Antibody substitutions against a putative transposase

The target, a putative transposase from Gammaproteobacteria, poses a problem of mixed chemistry. Its helices and loops set nonpolar side chains beside charged ones, so an antibody must cover greasy surface without stranding charges away from water. All structures and outcomes here are computed, and no experiment backs them.

The target sequence, possibly one domain of the protein: MTRFAERFLEKGRDEGREEGIGQGEARVLLRQLTLKFGPLPDPVRARIESADADTLLRWSERVLTADQLEDVLGA

The starting antibody's heavy and light variable domains: VH: EVQLVQSGAEVKKPGASVKVSCKASGYTFTGHAIHWVRQAPGQGLEWIGYISPGSGTATYRRKFQGRVTMTADTSTSTVYMELSSLRSEDTAVYYCARPSGKSLAFHYWGQGTLVTVSS VL: DVQVTQSPSSLSASVGDRVTITCRSSQSVSDYFGISLLSWYLHKPGKAPQLLIYEASKRASGVPDRFSGSGSGTDFTLTISSLQPEDFATYYCQQTGYTTWTFGQGTKVEIK

Modelled complex:
């Protein structure tokens, strides 16, 4: 989910695109977590905002079935 | 369709407790937090807090901490809000509310439950 | 907690008037991604509140286009372009950008 068609990418644009994908994923995840589990404490919000794209994807897959926030954000 | 149906009006004396229910239907109950909001006569809307039904974890606005308890029963898709040590200023209409699946705004509201605290 | 203050507290208006209500938060309610997490509601006695506007300017489903929202950061405006008889109500803004979700104190719109 974090990768686009690579033929449109340059080295610097690859880094910017991955950062943009990570920000888009963090935005969606923060929204999903807030809707499901209620308003998030600032440390949790910051942790999600700073996470890399692979971590965000893994957490996003867990949201669907998790009953509690800790089940999403655990190792 | 999403529905939130609340329990009926209550009349209580100061010092008592009240427990208001909110039965949810039309969506996956454990997929969305339920919030509570009240309005006292002549006053504005006041956010109380929320519960995450899957875990039963709840968080309350500081002014209500220690007097409010929210619980959820997943077998009946019902959340409850209990307010203890009632005072006359707790007279209000109490609403449960839920955001939509895409915005952090209350699209869905229960019909409201009037709680009257009088001596 | 983020303070949210509406202005005016009340106003009198006639059918057909343009009505403007402002909402100011003590801190920016824009999230990390630039989205203003500010909503507007209409509330009549005996009824549940009704969502009008979310994310500062997006009209909720079924809300007439005479209602519009604008603003960002800390300053927001709800505009009713031509007041209708059913619009006499109390209006609330709400921020949902922090851990405590805060309503403004309300603006009562009364018939003149």
């Amino acid at each position: 989910m974090t990768r686009f068609a690579e033929r449109f990418l340059e080295k610097g644009r690859d880094e910017g695109r991955e950062e943009g994908i990570g920000q888009g994923e963090a935005r969606v995840l923060l929204r999903q977590l807030t809707l499901k589990f209620g308003p998030l404490p600032d440390p949790v919000r910051a942790r999600i905002e700073s996470a890399d794209a692979d971590t965000l994807l893994r957490w996003s897959e867990r949201v669907l079935t998790a009953d509690q926030l800790e089940d999403v954000l655990g190792a | 369709e999403v529905q939130l149906v609340q329990s009926g009006a209550e009349v209580k004396k100061p010092g008592a407790s009240v427990k208001v229910s909110c039965k949810a239907s039309g969506y996956t109950f454990t997929g969305h937090a339920i919030h509570w909001v009240r309005q006292a006569p002549g006053q504005g809307l006041e956010w109380i807090g929320y519960i995450s039904p899957g875990s039963g974890t709840a968080t309350y606005r500081r002014k209500f901490q220690g007097r409010v308890t929210m619980t959820a029963d997943t077998s009946t898709s019902t959340v409850y809000m209990e307010l203890s040590s009632l005072r006359s200023e707790d007279t209000a209409v109490y609403y449960c509310a839920r955001p939509s699946g895409k915005s952090l705004a209350f699209h869905y509201w229960g019909q409201g439950t009037l709680v009257t605290v009088s001596s | 907690d983020v303070q949210v203050t509406q202005s005016p507290s009340s106003l009198s208006a006639s059918v057909g008037d343009r009505v403007t209500i402002t909402c100011r938060s003590s801190q920016s309610v824009s999230d990390y991604f630039g989205i203003s997490l500010l909503s507007w509601y209409l509330h009549k006695p005996g009824k549940a509140p009704q969502l009008l506007i979310y994310e500062a300017s997006k009209r909720a489903s079924g809300v007439p286009d005479r209602f519009s929202g604008s603003g960002s950061g800390t300053d927001f405006t709800l505009t009713i372009s031509s007041l209708q008889p059913e619009d006499f109500a109390t209006y609330y803004c709400q921020q949902t950008g922090y851990t405590t979700w805060t309503f403004g104190q309300g603006t009562k719109v009364e018939i003149k």

Numbering is sequential along each chain and follows no antibody scheme. Antibody residues are marked heavy or light. Each mutant is made from, and compared with, the parent sequence, meaning the best design up to that point.

1. What does light T99M do in CDR-L3? It is predicted to destabilize the complex, and the parent sequence stands. Threonine rests against target P41, in a loop. The longer methionine may not fit there, but the mutant cannot be placed reliably on the target, so its contacts are unknown.

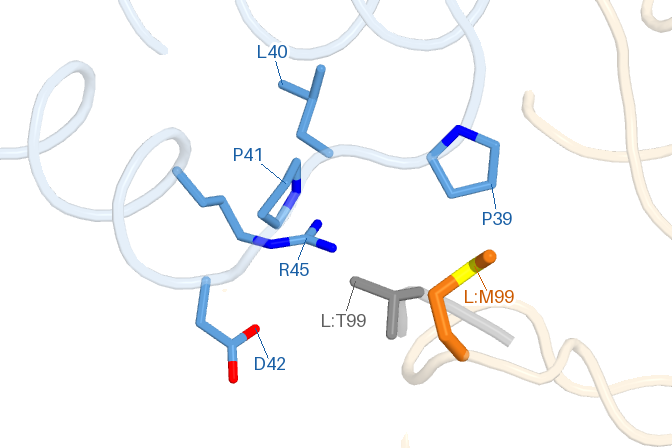
Light T99M is overlaid on the parent's pose near target P39, L40, P41, D42 and R45, with the old side chain gray, the new one orange and target residues blue. Only one of the repeated predictions is pictured each time, with dashes for its possible hydrogen bonds; the text counts only contacts that most of the models share.

2. How does heavy A33Q fare in CDR-H1? Predicted binding is reduced, so alanine stays. Its backbone hydrogen-bonds to the backbone of target L35 and K36, while the glutamine mutant has no dependable binding geometry. Such a close approach of main chains probably leaves little room for a larger side chain.

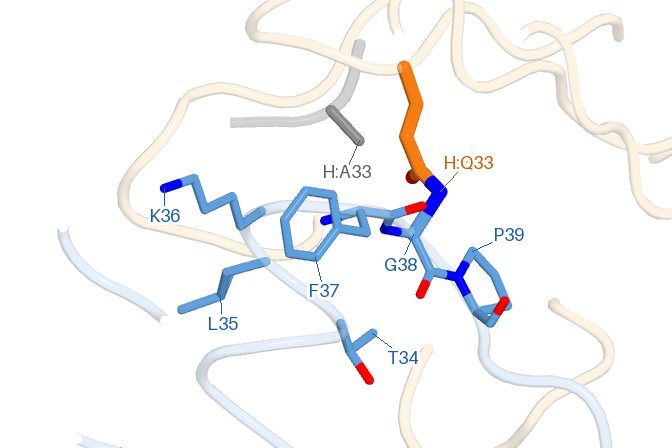
Heavy A33Q is shown with target T34, L35, K36, F37, G38 and P39.

3. What follows from heavy H32Y/K102E? Predicted binding is improved, and this mutant becomes the parent sequence. In CDR-H1, histidine only grazes target L35 and K36, whereas tyrosine settles against L35. In CDR-H3, glutamate keeps the backbone hydrogen bond to target R31. Heavy Y50 loses its packing with target F37, as does heavy L104 with R31. Better cover for the leucine or a more suitable charge near the arginine could explain the gain, but neither substitution is tested alone.

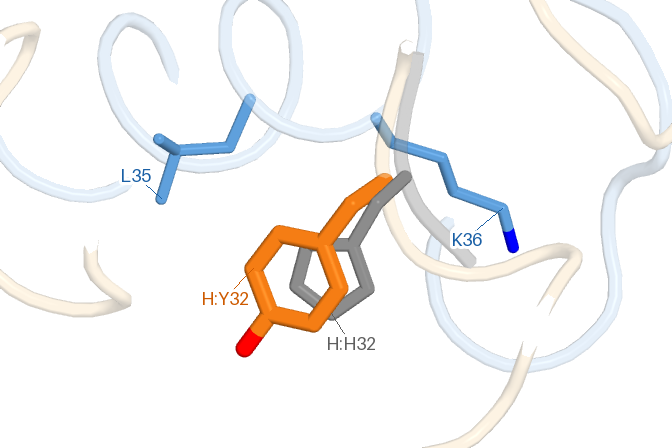
Heavy H32Y is shown beside target L35 and K36.

4. Does heavy G31S make a difference? Predicted binding is essentially unchanged, and glycine is retained. Both residues merely brush target L35 and K36 from CDR-H1, so the added hydroxyl appears to find nothing useful to do.

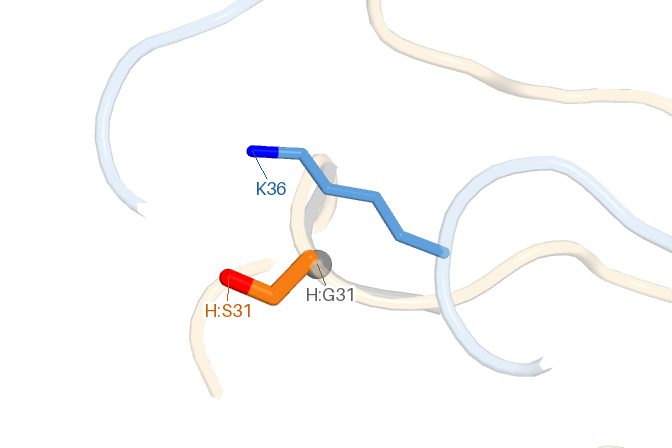
Heavy G31S is shown beside target K36.

5. What happens with light F33K in CDR-L1? The substitution is predicted to be tolerated, without displacing the parent sequence. Phenylalanine lies across target Q23, A26, R27 and L30 on a helix, and lysine keeps only Q23 and R27. Meanwhile, light Y32 gains packing with Q23 and hydrogen bonds to the backbone of Q23 and R27, which may compensate for the missing ring.

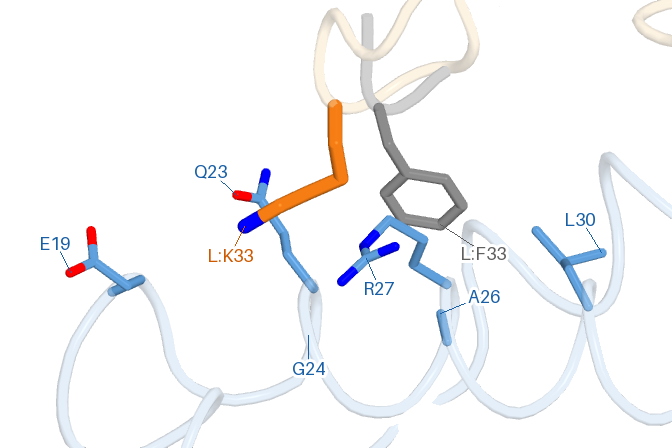
Light F33K is shown with target E19, Q23, G24, A26, R27 and L30.

6. How does light T99I compare with the parent sequence? By the model, it is less likely to bind, and it is set aside. Threonine now only skims target P39, L40 and P41, while isoleucine presses against them. The added contact does not explain the loss. Since methionine also does worse, this position may prefer a small, polar side chain.

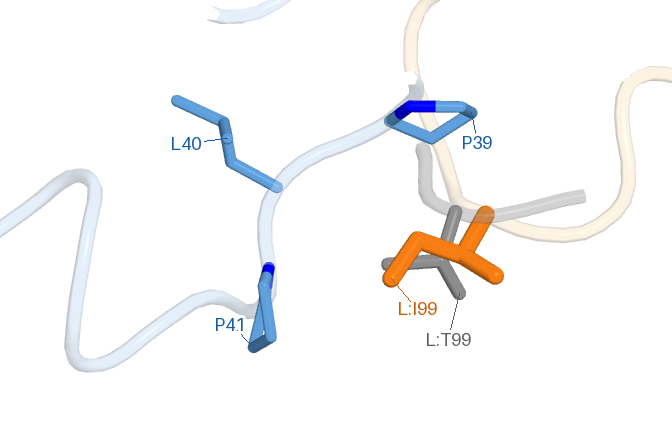
Light T99I is shown with target P39, L40 and P41.

7. What is the effect of heavy P99F/light Y32S? The pair is predicted to be damaging and is not kept. In CDR-H3, phenylalanine meets target L35 as proline does. In CDR-L1, serine trades tyrosine's packing against target E49 for a hydrogen bond, and elsewhere heavy Y50 regains contact with target F37. Proline's rigid ring may help shape CDR-H3, but this mutant cannot show which substitution is responsible.

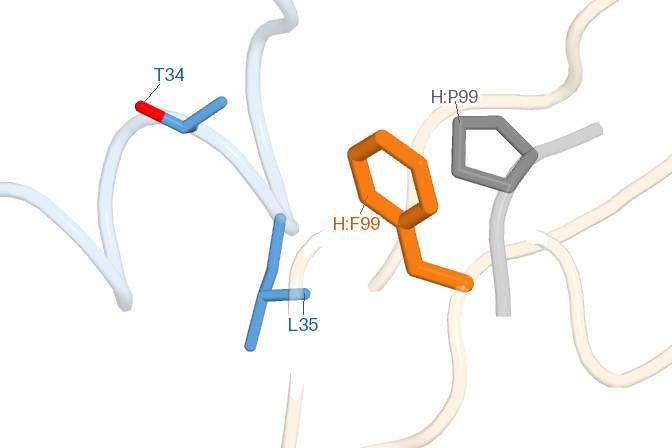
Heavy P99F is shown beside target T34 and L35.

8. What about light Y32R/F33R? Together they are predicted to destabilize the complex, so both rings stay. Light R32 keeps contact with target E49 and adds a salt bridge to it. Light R33 hydrogen-bonds to target Q23 and lies against Q23 and R27, but loses A26 and L30. Lysine is tolerated at light 33 despite the same loss, so the cost may come from concentrating positive charge near target R27, though neither arginine can be singled out.

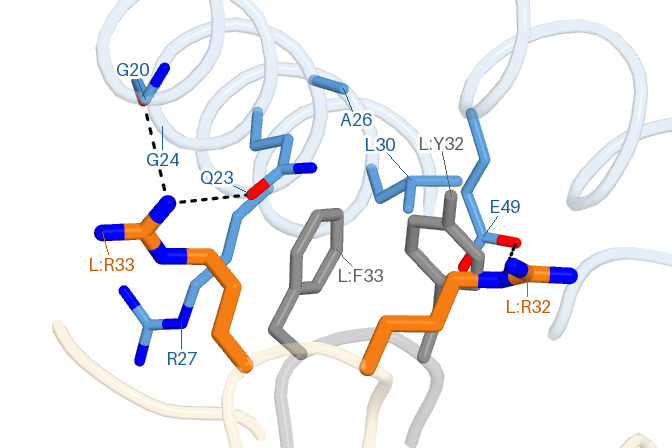
Light Y32R/F33R is shown with target G20, Q23, G24, A26, R27, L30 and E49.

9. How does the complex respond to light W101R in CDR-L3? Predicted binding is greatly reduced, and the parent sequence is retained. Tryptophan covers target T34 and P39, whereas the arginine mutant yields no trustworthy arrangement on the target. A flexible, charged side chain is probably a poor replacement for a broad ring against proline.

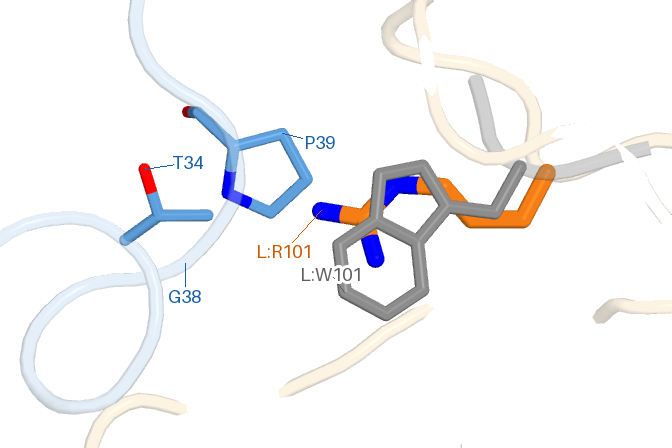
Light W101R is overlaid on the parent's pose near target T34, G38 and P39.

10. What does heavy E102Y do? It leaves predicted binding about the same, and glutamate stays. The hydrogen bond to target R31 persists, and heavy L104 regains contact with that arginine. Lysine, glutamate and tyrosine all make this bond through the backbone, and tyrosine's result suggests that a negative charge is not required here.

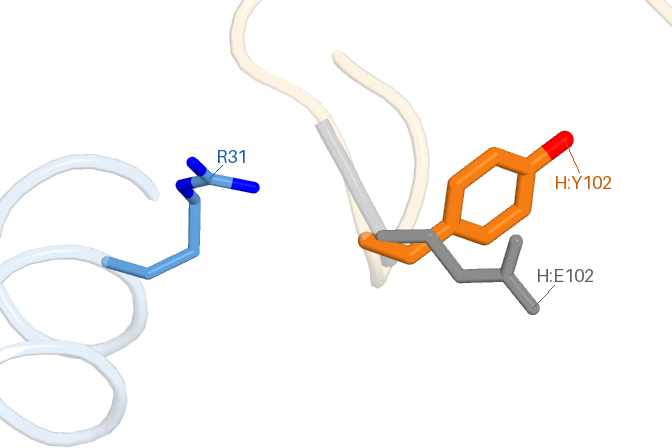
Heavy E102Y is shown beside target R31.

11. How does heavy G101E fare, next door in CDR-H3? It is predicted to stabilize the complex and joins the parent sequence. Glutamate, like glycine, makes only glancing contact with target L35, so direct contacts do not explain the gain. Elsewhere, light K58 no longer sits close to target R27, and relief of that repulsion between positive charges may contribute.

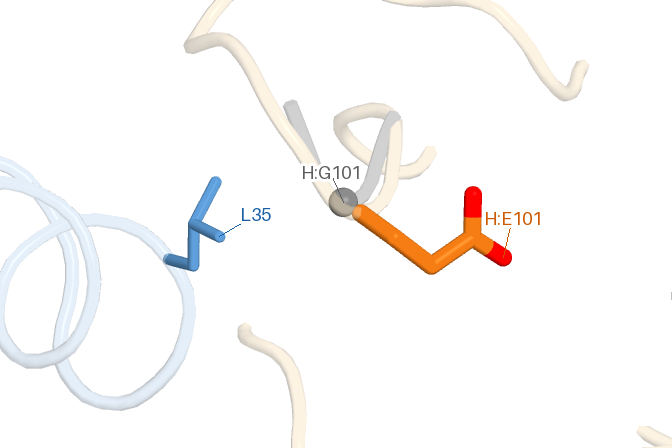
Heavy G101E is shown beside target L35.

12. What comes of light Y32N? This substitution is predicted to be advantageous and is carried forward. Asparagine preserves the packing that tyrosine has against target E49 and adds a hydrogen bond to it. A compact, neutral donor plausibly suits the carboxylate better than a bulky ring does.

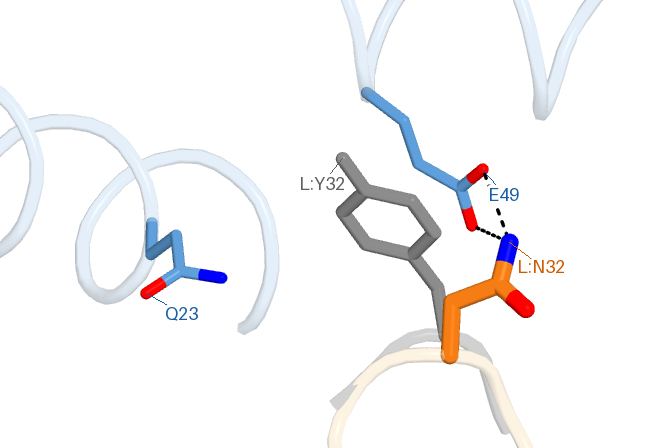
Light Y32N is shown with target Q23 and E49.

13. What is the result of light W101H? The model makes this mutant far less likely to bind, so tryptophan remains. Histidine still meets target P39 but loses T34, and new contact between light T99 and P39 does not make up the difference. Taken with the arginine result, this suggests that the position needs tryptophan's large nonpolar face.

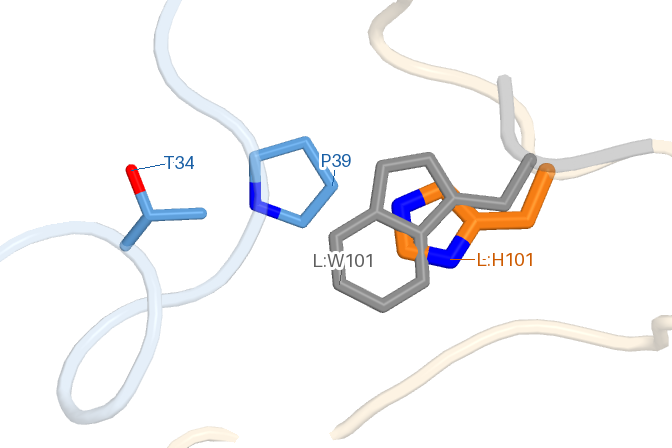
Light W101H is shown with target T34 and P39.

14. Does light N32S alter the picture? Predicted binding is about unchanged, and the parent sequence keeps asparagine. Serine holds the hydrogen bond to target E49 without the packing, while light I35 gains contact with target R27. A small donor seems sufficient. This also casts suspicion on heavy P99F in mutant 7, although the surrounding sequence differs.

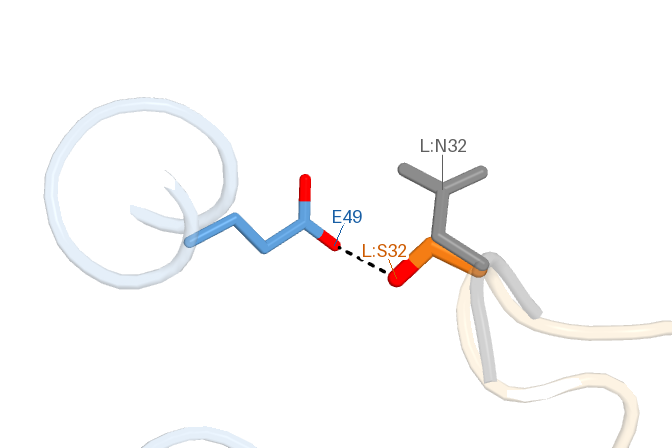
Light N32S is shown beside target E49.

15. How does light S30L fare in CDR-L1? It is predicted to be tolerated, with no advantage, and serine stays. Neither residue makes lasting contact with the target, which probably explains why size and polarity matter little here.

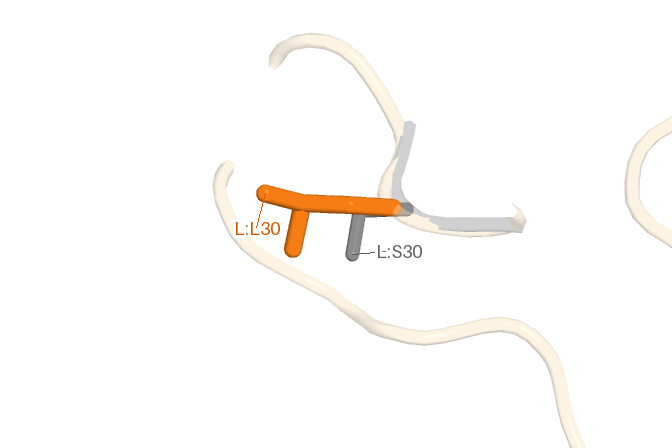
Light S30L is shown with no target residue close enough to be drawn.

The best design overall carries heavy H32Y/G101E/K102E and light Y32N. Its predicted binding is greatly improved over the start, and its interface is modelled with confidence.

Its sequence: VH: EVQLVQSGAEVKKPGASVKVSCKASGYTFTGYAIHWVRQAPGQGLEWIGYISPGSGTATYRRKFQGRVTMTADTSTSTVYMELSSLRSEDTAVYYCARPSEESLAFHYWGQGTLVTVSS VL: DVQVTQSPSSLSASVGDRVTITCRSSQSVSDNFGISLLSWYLHKPGKAPQLLIYEASKRASGVPDRFSGSGSGTDFTLTISSLQPEDFATYYCQQTGYTTWTFGQGTKVEIK

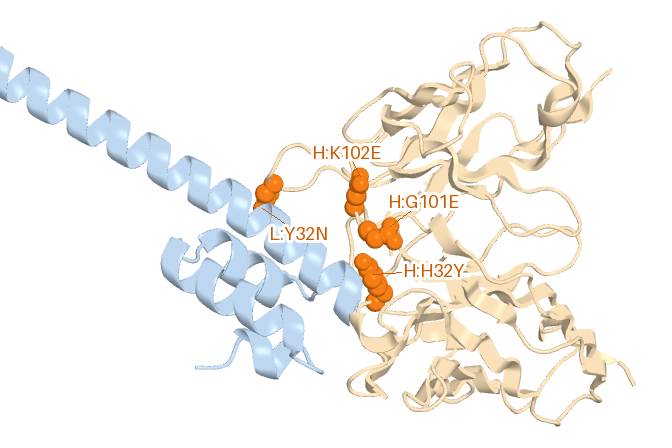
The whole final complex is shown with the target pale blue, the antibody pale orange and the side chains that differ from the start as orange spheres.

The predictions favor a binder that fits closely around target T34 to P39, where a helix runs into a loop. Tryptophan at light 101, covering T34 and P39, is the strongest preference. Heavy 33 is best kept small for its backbone bonds to target L35 and K36, while heavy Y32, P99 and L104 surround L35 with rings and nonpolar surface. Heavy Y50 and S52 meet the adjoining loop, and heavy S55 reaches target D67 and Q68, though these positions are not varied.

Along the target's helices, the predictions favor a small, neutral hydrogen-bond donor at light 32, facing target E49. Light 33 accepts phenylalanine or lysine, heavy 102 accepts glutamate or tyrosine, and heavy 101 does better with glutamate than with glycine. The changes to avoid are arginine or histidine at light 101, glutamine at heavy 33, larger nonpolar residues at light 99, paired arginines at light 32 and 33, and probably phenylalanine at heavy 99.